Student: How does an antibody grip a greasy helical patch, rich in phenylalanine, methionine and leucine, while accommodating the charged residues on its rim? That is the problem at this site on polyhydroxyalkanoic acid synthase from Corallincola.

The target sequence: MAAILLVRAHDLGHDKVRELSEKVADKLAEKYGIEWQWQEELLIFTHDGGADGHLRPTEHQLEISIKLGFMLSLFKDSIETSINEQLDRLLS

The starting Fv: VH: QVQLVESGGGLIQPGGSLRLSCAVSGFSISTAYNTWVRQAPGKGLEWVSVIFLSFPPNYADSVVGRFTISRDNSKNTLYLQMNSLRAEDTAVYYCASMVFDEEEETLDDYWGQGTLVTVSS VL: DIQMTQSPSTLSASVGDRVTITCRASQSIGTSLAWYQQKPGKAPKLLIYDASTLLSGVPSRFSGSGSGTEFTLTISSLQPDDFATYYCQQYFIFPISTFGQGTKVDIK

Co-folded model of the target and the binder:
């Protein structure tokens, strides 16, 4: 199974990075049709194509972890690039 | 045992509409990576559209806004609605699916025989 | 907007020859590249994905290599059954893809 793990530093503080996490999740929902919800400190998301993951916002970092099923793993590089571009845009 | 059969091609005037069908047997389209690919006479392959799981469908720039891919999982059939047809849409249209076989851990690639669409005045 | 350029456009080779076909991408696509074979009057057939992974049932004389912007398909010893047109396809930008223009292999 392929995995995507991204960690980004930030100076936004806890409340702002949680809002950012929701904006990232909303962009992924719009582009890829994911479903997401908060579960404690984690924003959990799933897709019926055999992918699941989470965003873990902390005071100084935003961590994104995604596990991909076989068919989606064929597109791992594209998916990772798209997420990085969204992070670049939203954290700038 | 696996079979993809395209139908719905024919001769149409520019500006007209056609709906292509791809009847599939031997695997479920609900989880397959399903595409339409076209080939103009004597030319190369051109990817047209894709529908895969619950991802939003997607289209080549040359057809976006005019073509719509869809599927009916209960009939195991893919469709391509083609509106505002142009001469450059003249091609053989193939449906094609990629399927991961979990038992054999292999990727399978299946294509139909193609259906000809001719757009001419 | 990823353009895929194949070379050569056509080639002639004898049975037993080593044949190499090149595909160049206009930007890096990692290993998100597939190779297809198409015989006249037939639908295409996938040979290789992820740049170098052969599909089950594809003869071992076919191999793929490369990453980034330059990729090759090699037929180590050309057979009569290999007379066909070969296409590369990038699938780096999910969920879309782009084919190269094709390379026709004539057996002479």
């Amino acid at each position: 199974m392929a995995a995507i793990l991204l960690v980004r530093a930030h100076d936004l503080g806890h409340d702002k990075v949680r809002e950012l996490s929701e904006k990232v999740a909303d962009k992924l929902a719009e582009k890829y049709g994911i479903e997401w919800q908060w579960q404690e400190e984690l924003l959990i998301f799933t897709h019926d194509g055999g992918a699941d993951g989470h965003l873990r916002p902390t005071e100084h970092q935003l961590e994104i972890s995604i596990k991909l099923g076989f068919m989606l793993s064929l597109f791992k590089d594209s998916i990772e690039t798209s997420i990085n571009e969204q992070l670049d845009r939203l954290l700038s | 045992q696996v079979q993809l059969v395209e139908s719905g091609g024919g001769l149409i005037q520019p500006g007209g509409s056609l709906r292509l069908s791809c009847a599939v047997s031997g695997f479920s389209i609900s989880t397959a990576y399903n595409t339409w690919v076209r080939q103009a006479p004597g030319k190369g392959l051109e990817w047209v559209s894709v529908i895969f799981l619950s991802f939003p469908p997607n289209y080549a720039d040359s057809v976006v806004g005019r073509f719509t891919i869809s599927r009916d999982n209960s009939k195991n059939t893919l469709y391509l609605q083609m509106n505002s047809l142009r001469a450059e849409d003249t091609a053989v249209y193939y449906c094609a699916s990629m399927v991961f076989d979990e038992e054999e851990e292999t990727l399978d690639d299946y294509w139909g025989q193609g259906t000809l669409v001719t757009v001419s005045s | 907007d990823i353009q895929m350029t194949q070379s050569p456009s056509t080639l002639s080779a004898s049975v037993g020859d080593r044949v190499t076909i090149t595909c160049r991408a206009s930007q890096s696509i990692g290993t998100s590249l597939a190779w297809y074979q198409q015989k006249p009057g037939k639908a295409p057939k996938l040979l290789i994905y992820d740049a170098s992974t052969l599909l089950s049932g594809v003869p071992s004389r076919f191999s793929g290599s490369g990453s980034g912007t330059e990729f090759t398909l090699t037929i180590s010893s050309l057979q009569p059954d290999d007379f066909a047109t070969y296409y590369c396809q990038q699938y780096f930008i999910f969920p879309i893809s782009t084919f190269g223009q094709g390379t026709k292999v004539d057996i002479k």

Tutor: Every structure and binding outcome here is computed, not measured. HC and LC mark the antibody's heavy and light chains, each numbered sequentially. Each candidate modifies the parent sequence, the best design so far.

Student: Is the HC F52L/F55G plus LC S32V/F92Y candidate predicted to bind more strongly?

Tutor: No, it appears to bind far more weakly. HC Phe52 lies against target Met71, and HC Phe55 against target Tyr32, His47 and Leu72. Losing both rings may be costly, but the candidate has no reliable placement to inspect.

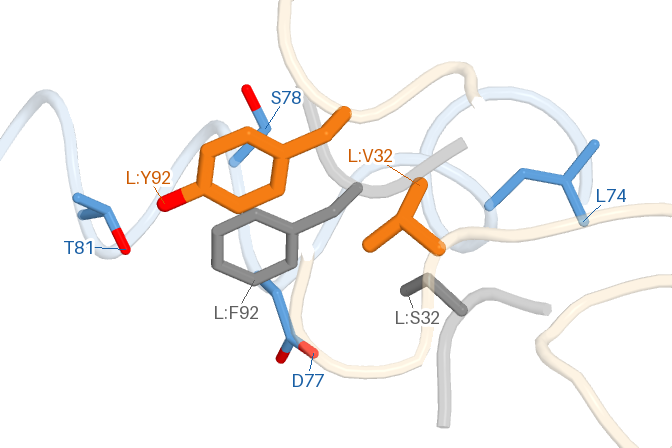
LC S32V/F92Y with target Leu74, Asp77, Ser78 and Thr81; old side chains are gray, new ones orange and target residues blue. These views use one predicted model apiece and draw its polar contacts as dashes; some don't hold up in repeat predictions, and the text doesn't count them.

Student: If the parent sequence acquires HC S28T/L53G/L107V and LC F92N, which way does binding move?

Tutor: Probably nowhere; the prediction stays flat. HC Gly53 loses leucine's contacts with target His47 and Gly49, and LC Asn92 leaves target Asp77 and Ser78. The pose shifts, obscuring individual effects.

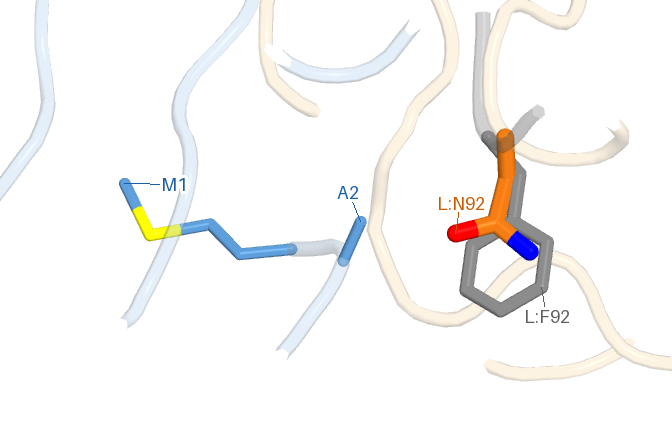
LC F92N with target Met1 and Ala2, the old binder overlaid on the new pose.

Student: Pick the word for binding with HC S54E and LC F92Y: stronger or weaker?

Tutor: Neither; it is modelled as about equal. HC Glu54 gives up serine's hydrogen bonds to target His47 and Asp48, but the antibody docks differently, which may compensate.

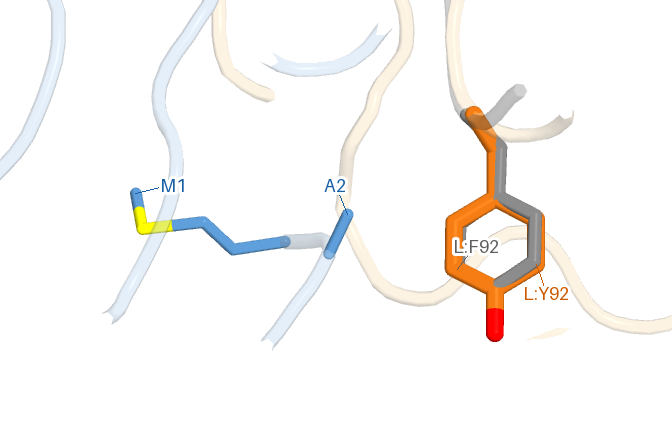
LC F92Y with target Met1 and Ala2, the old binder overlaid on the new pose.

Student: Is HC L53T/L107V a gain-of-affinity change?

Tutor: Yes, predicted affinity improves, making this the parent sequence. HC Thr53 sits against target Asp48 and Gly49, a polar loop that may suit it better than leucine. HC Val107 keeps target Phe70 but releases Met71, while HC Glu102 gains a hydrogen bond to that phenylalanine's backbone. Either change could be responsible.

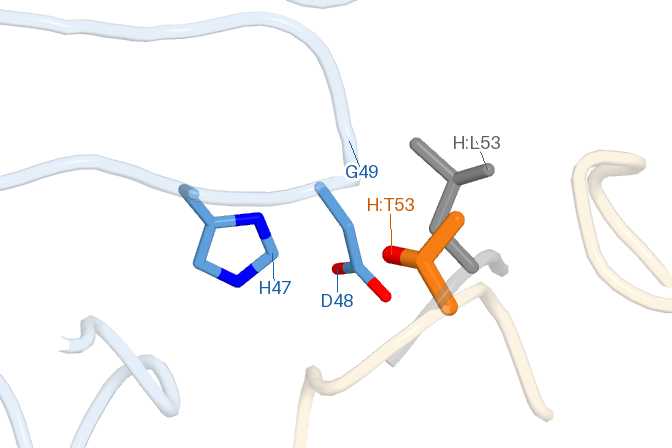
HC L53T with target His47, Asp48 and Gly49.

Student: Tell me whether HC Y33L/T106S leaves binding better or worse.

Tutor: Better, by prediction, and both carry forward. HC Leu33 meets target Met71 as tyrosine does, and HC Ser106 still only grazes target Phe70. The contacts don't explain the gain.

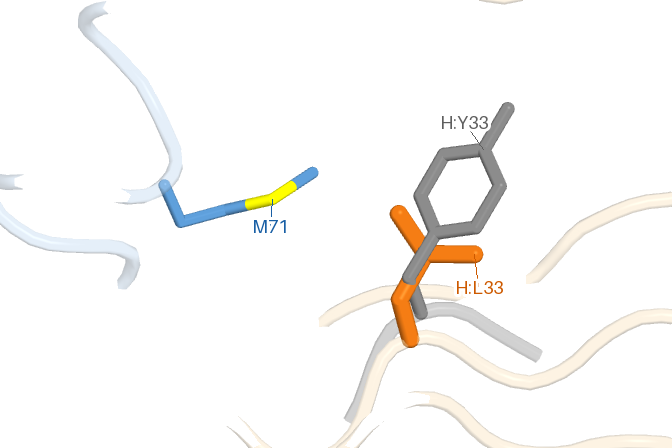
HC Y33L with target Met71.

Student: Weaker or stronger: the binder with LC G30F?

Tutor: Neither, in the model. The new CDR-L1 ring reaches target Asp77, and LC Phe92 adds packing against target Ser78 and Thr81. More contact need not help, and the parent sequence stays.

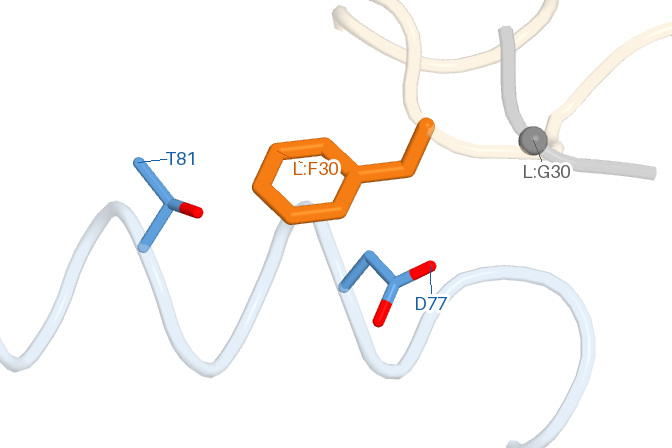
LC G30F with target Asp77 and Thr81.

Student: Is HC L33V/S106G with LC F92S/I93E predicted to bind more strongly?

Tutor: No, it is predicted to be weaker. HC Val33 no longer reaches target Met71, and LC Ser92 lacks the ring that rests on target Asp77. Both smaller side chains plausibly leave gaps.

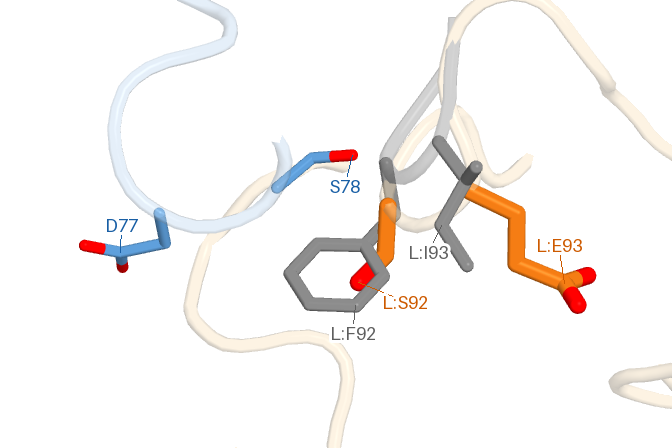
LC F92S/I93E with target Asp77 and Ser78.

Student: Suppose the parent sequence acquires HC D101I and LC S32I. Where does binding go?

Tutor: It is expected to stay flat. LC Ile32 gains hydrophobic contact with target Phe75, but HC Glu102 loses its hydrogen bond to target Met71's backbone, perhaps cancelling the benefit.

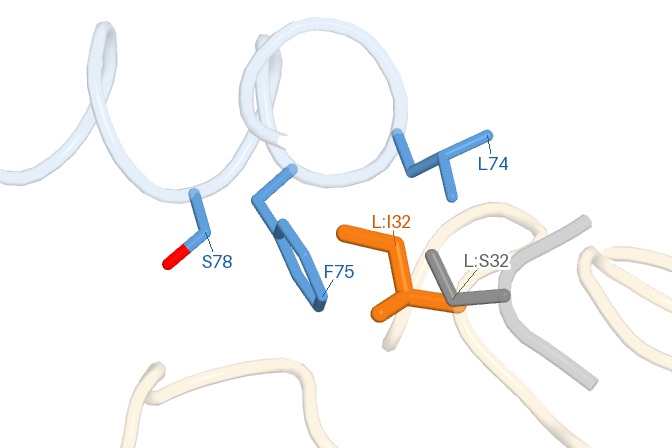
LC S32I with target Leu74, Phe75 and Ser78.

Student: Which word fits HC T53L/M98I/E105P/D108S: stronger or weaker?

Tutor: Far weaker, computationally, with no dependable pose. The changes remove HC Thr53, which hydrogen-bonds to target Asp48, and HC Glu105, which leans on target Phe70. Proline might also distort CDR-H3.

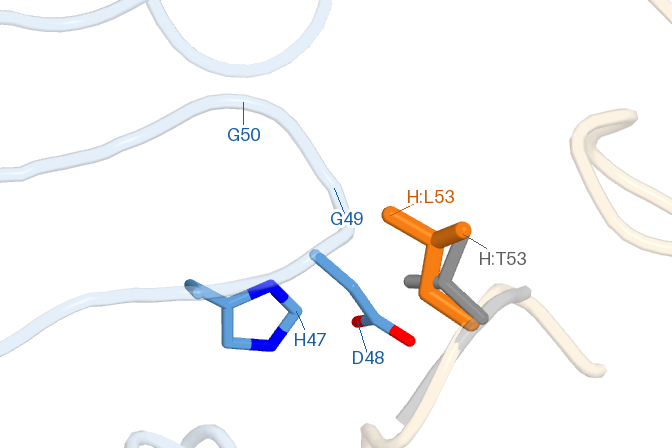
HC T53L with target His47, Asp48, Gly49 and Gly50, the candidate overlaid on the earlier pose.

Student: Does HC E102F with LC F94W gain affinity?

Tutor: No, predicted affinity falls sharply. HC Glu102 hydrogen-bonds to the backbone of target Phe70 and Met71; a phenyl ring cannot, and finds no lasting contact. That loss probably outweighs LC Trp94 reaching target Tyr32.

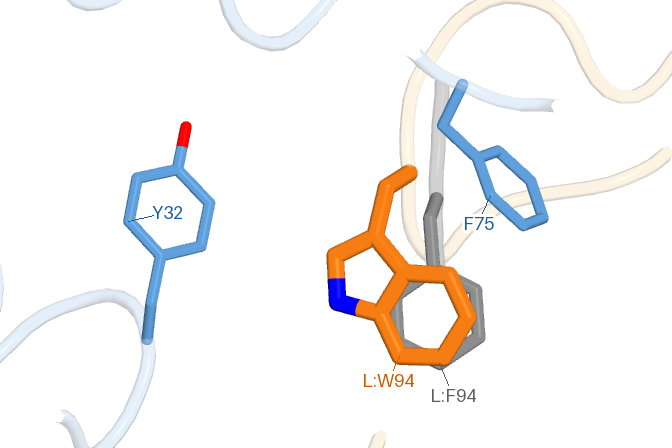
LC F94W with target Tyr32 and Phe75.

Student: Does HC F100V leave binding better or worse than the parent sequence?

Tutor: Better, in the prediction, so it stays. Valine retains the ring's contacts with target Phe70 and Met71. HC Met98 now meets target Met71, and HC Leu33 moves from there to target Phe75. Less bulk in CDR-H3 may let its neighbours settle.

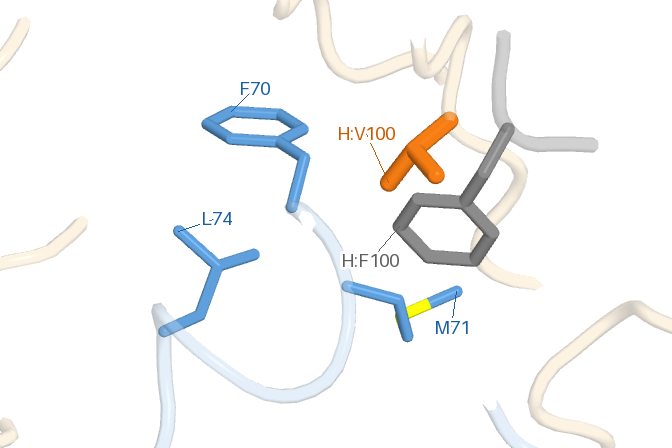
HC F100V with target Phe70, Met71 and Leu74.

Student: Weaker or stronger: HC V50M/M98T/S106A with LC G30F?

Tutor: Stronger, as modelled, and all four are kept. LC Phe30 reaches target Asp77, and LC Phe92 spreads over target Asp77, Ser78 and Thr81. HC Thr98 largely gives up methionine's packing on target Met71 and Phe75. Since LC G30F alone is neutral in an earlier parent sequence, the HC changes may contribute.

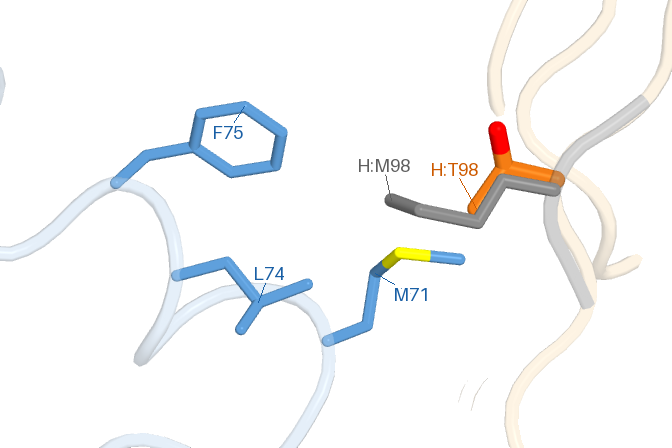
HC M98T with target Met71, Leu74 and Phe75.

Student: Is HC P56Y with LC F92N predicted to bind more strongly?

Tutor: No, the prediction is far weaker. HC Tyr56 touches more of the target, from Ala29 to Gly33, but LC Asn92 keeps only a backbone hydrogen bond to target Ser78. Losing the aromatic packing, or proline's rigidity, may be the cost.

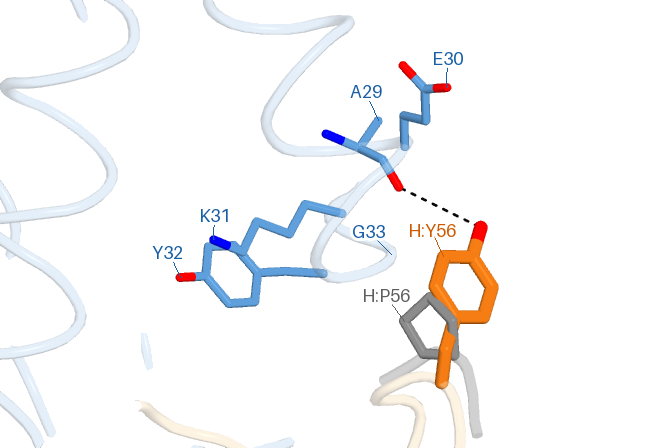
HC P56Y with target Ala29 through Gly33.

Student: If we add HC S54L/F55W/A106W and LC T31Y, which way does binding move?

Tutor: Steeply downward, the model suggests. HC Leu54 keeps the backbone hydrogen bond to target Asp48 but loses the side-chain one. HC Trp55 has the same partners as phenylalanine, though its bulk may fit poorly. The other two new rings only brush the target.

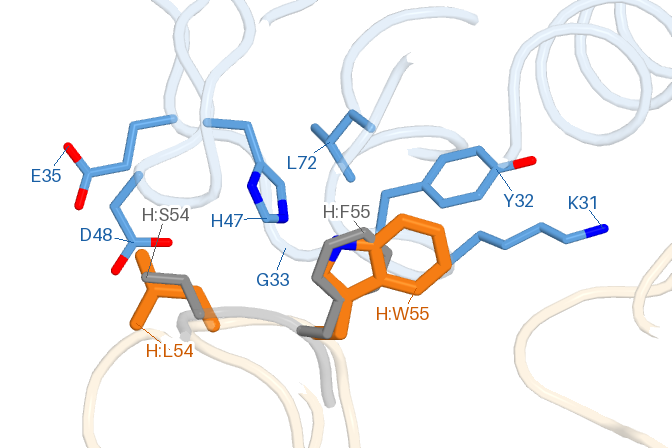
HC S54L/F55W with target residues including Tyr32, His47, Asp48 and Leu72.

Student: Choose a word for HC T31V with LC F30V: stronger or weaker?

Tutor: Weaker, as computed. HC Val31 still skims target Met71, and LC Val30 still meets target Asp77, so the contacts offer no clear reason.

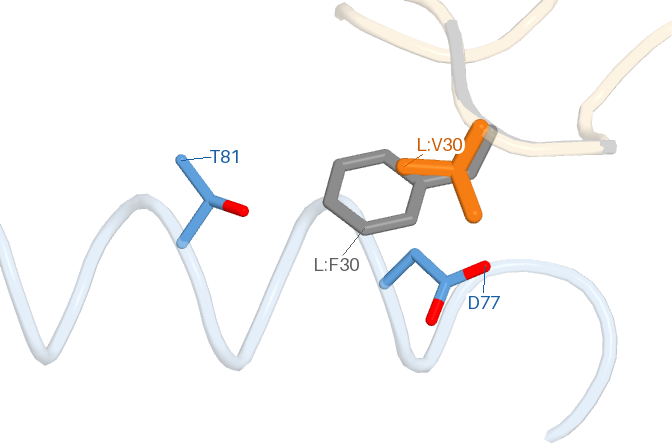
LC F30V with target Asp77 and Thr81.

Student: Is HC P56T with LC F92M a gain in affinity?

Tutor: No, it reduces predicted affinity. LC Met92 preserves the ring's partners, while HC Thr56 trades packing on target Lys31 and Tyr32 for a hydrogen bond to target Glu30's backbone. That suggests proline matters, without isolating it.

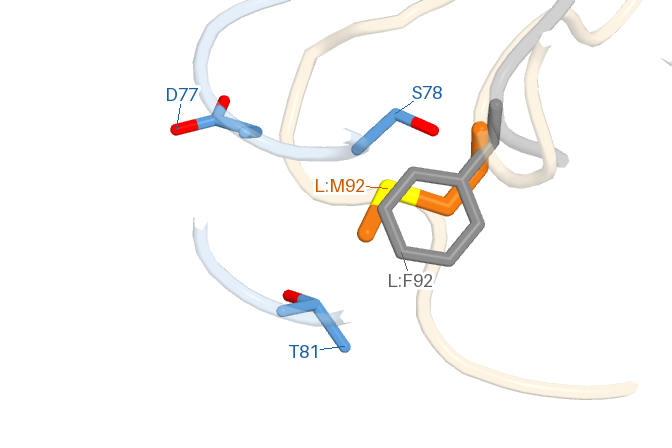
LC F92M with target Asp77, Ser78 and Thr81.

Student: Tell me whether LC I93S/I96K makes binding better or worse.

Tutor: Better, by prediction, and both are adopted. LC Ser93 hardly meets target Ser78 and LC Lys96 has no stable target contact, just like the isoleucines. The effect may be indirect: HC Leu33 regains target Phe75, and LC Phe94 regains target Leu72.

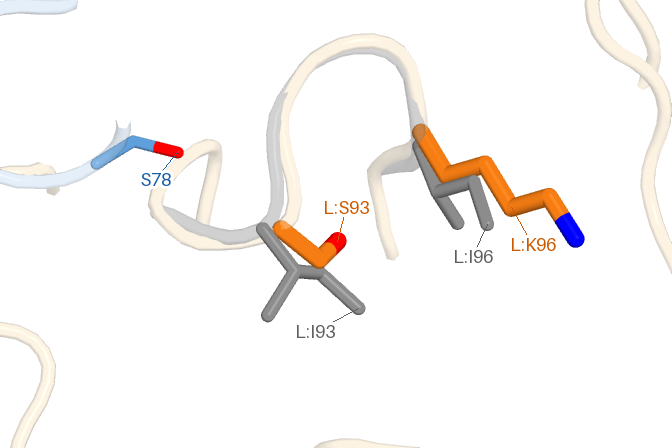
LC I93S/I96K with target Ser78.

Student: Which design comes out best overall?

Tutor: The one carrying HC Y33L/V50M/L53T/M98T/F100V/T106A/L107V and LC G30F/I93S/I96K. It is predicted to bind far better than the start, with a confidently modelled interface.

Its sequence: VH: QVQLVESGGGLIQPGGSLRLSCAVSGFSISTALNTWVRQAPGKGLEWVSMIFTSFPPNYADSVVGRFTISRDNSKNTLYLQMNSLRAEDTAVYYCASTVVDEEEEAVDDYWGQGTLVTVSS VL: DIQMTQSPSTLSASVGDRVTITCRASQSIFTSLAWYQQKPGKAPKLLIYDASTLLSGVPSRFSGSGSGTEFTLTISSLQPDDFATYYCQQYFSFPKSTFGQGTKVDIK

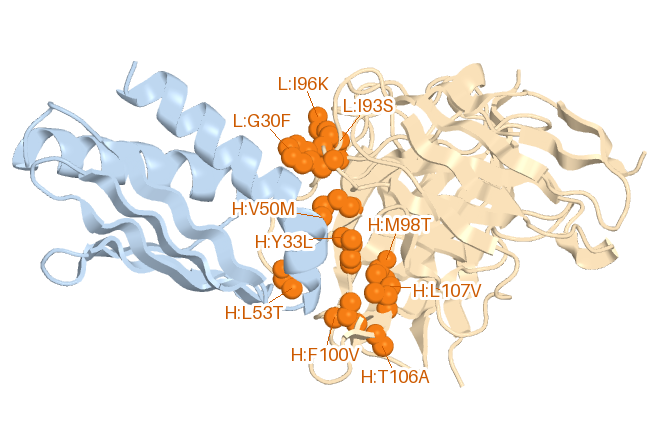
The whole final complex, target pale blue and binder pale orange, with side chains that differ from the start as orange spheres.

Student: So what does this target want from a binder?

Tutor: The predictions favor compact hydrophobic side chains at the centre: HC Val100 on target Phe70 and Met71, HC Val107 on target Phe70, and HC Leu33 on target Phe75. Aromatics surround them, with HC Phe52 on target Met71, HC Phe55 and LC Phe94 on target Leu72, and LC Phe30 and Phe92 near target Asp77.

At the polar edges they favor hydrogen bonders: small HC Thr53 and Ser54 beside target Asp48, and HC Glu102 at the backbone of target Phe70 and Met71.

They argue against replacing HC Phe55, Pro56 or Glu102, and no candidate replacing LC Phe92 improves, although all these warnings come from combined changes. Nor do they reward bulk added merely to touch more of the target.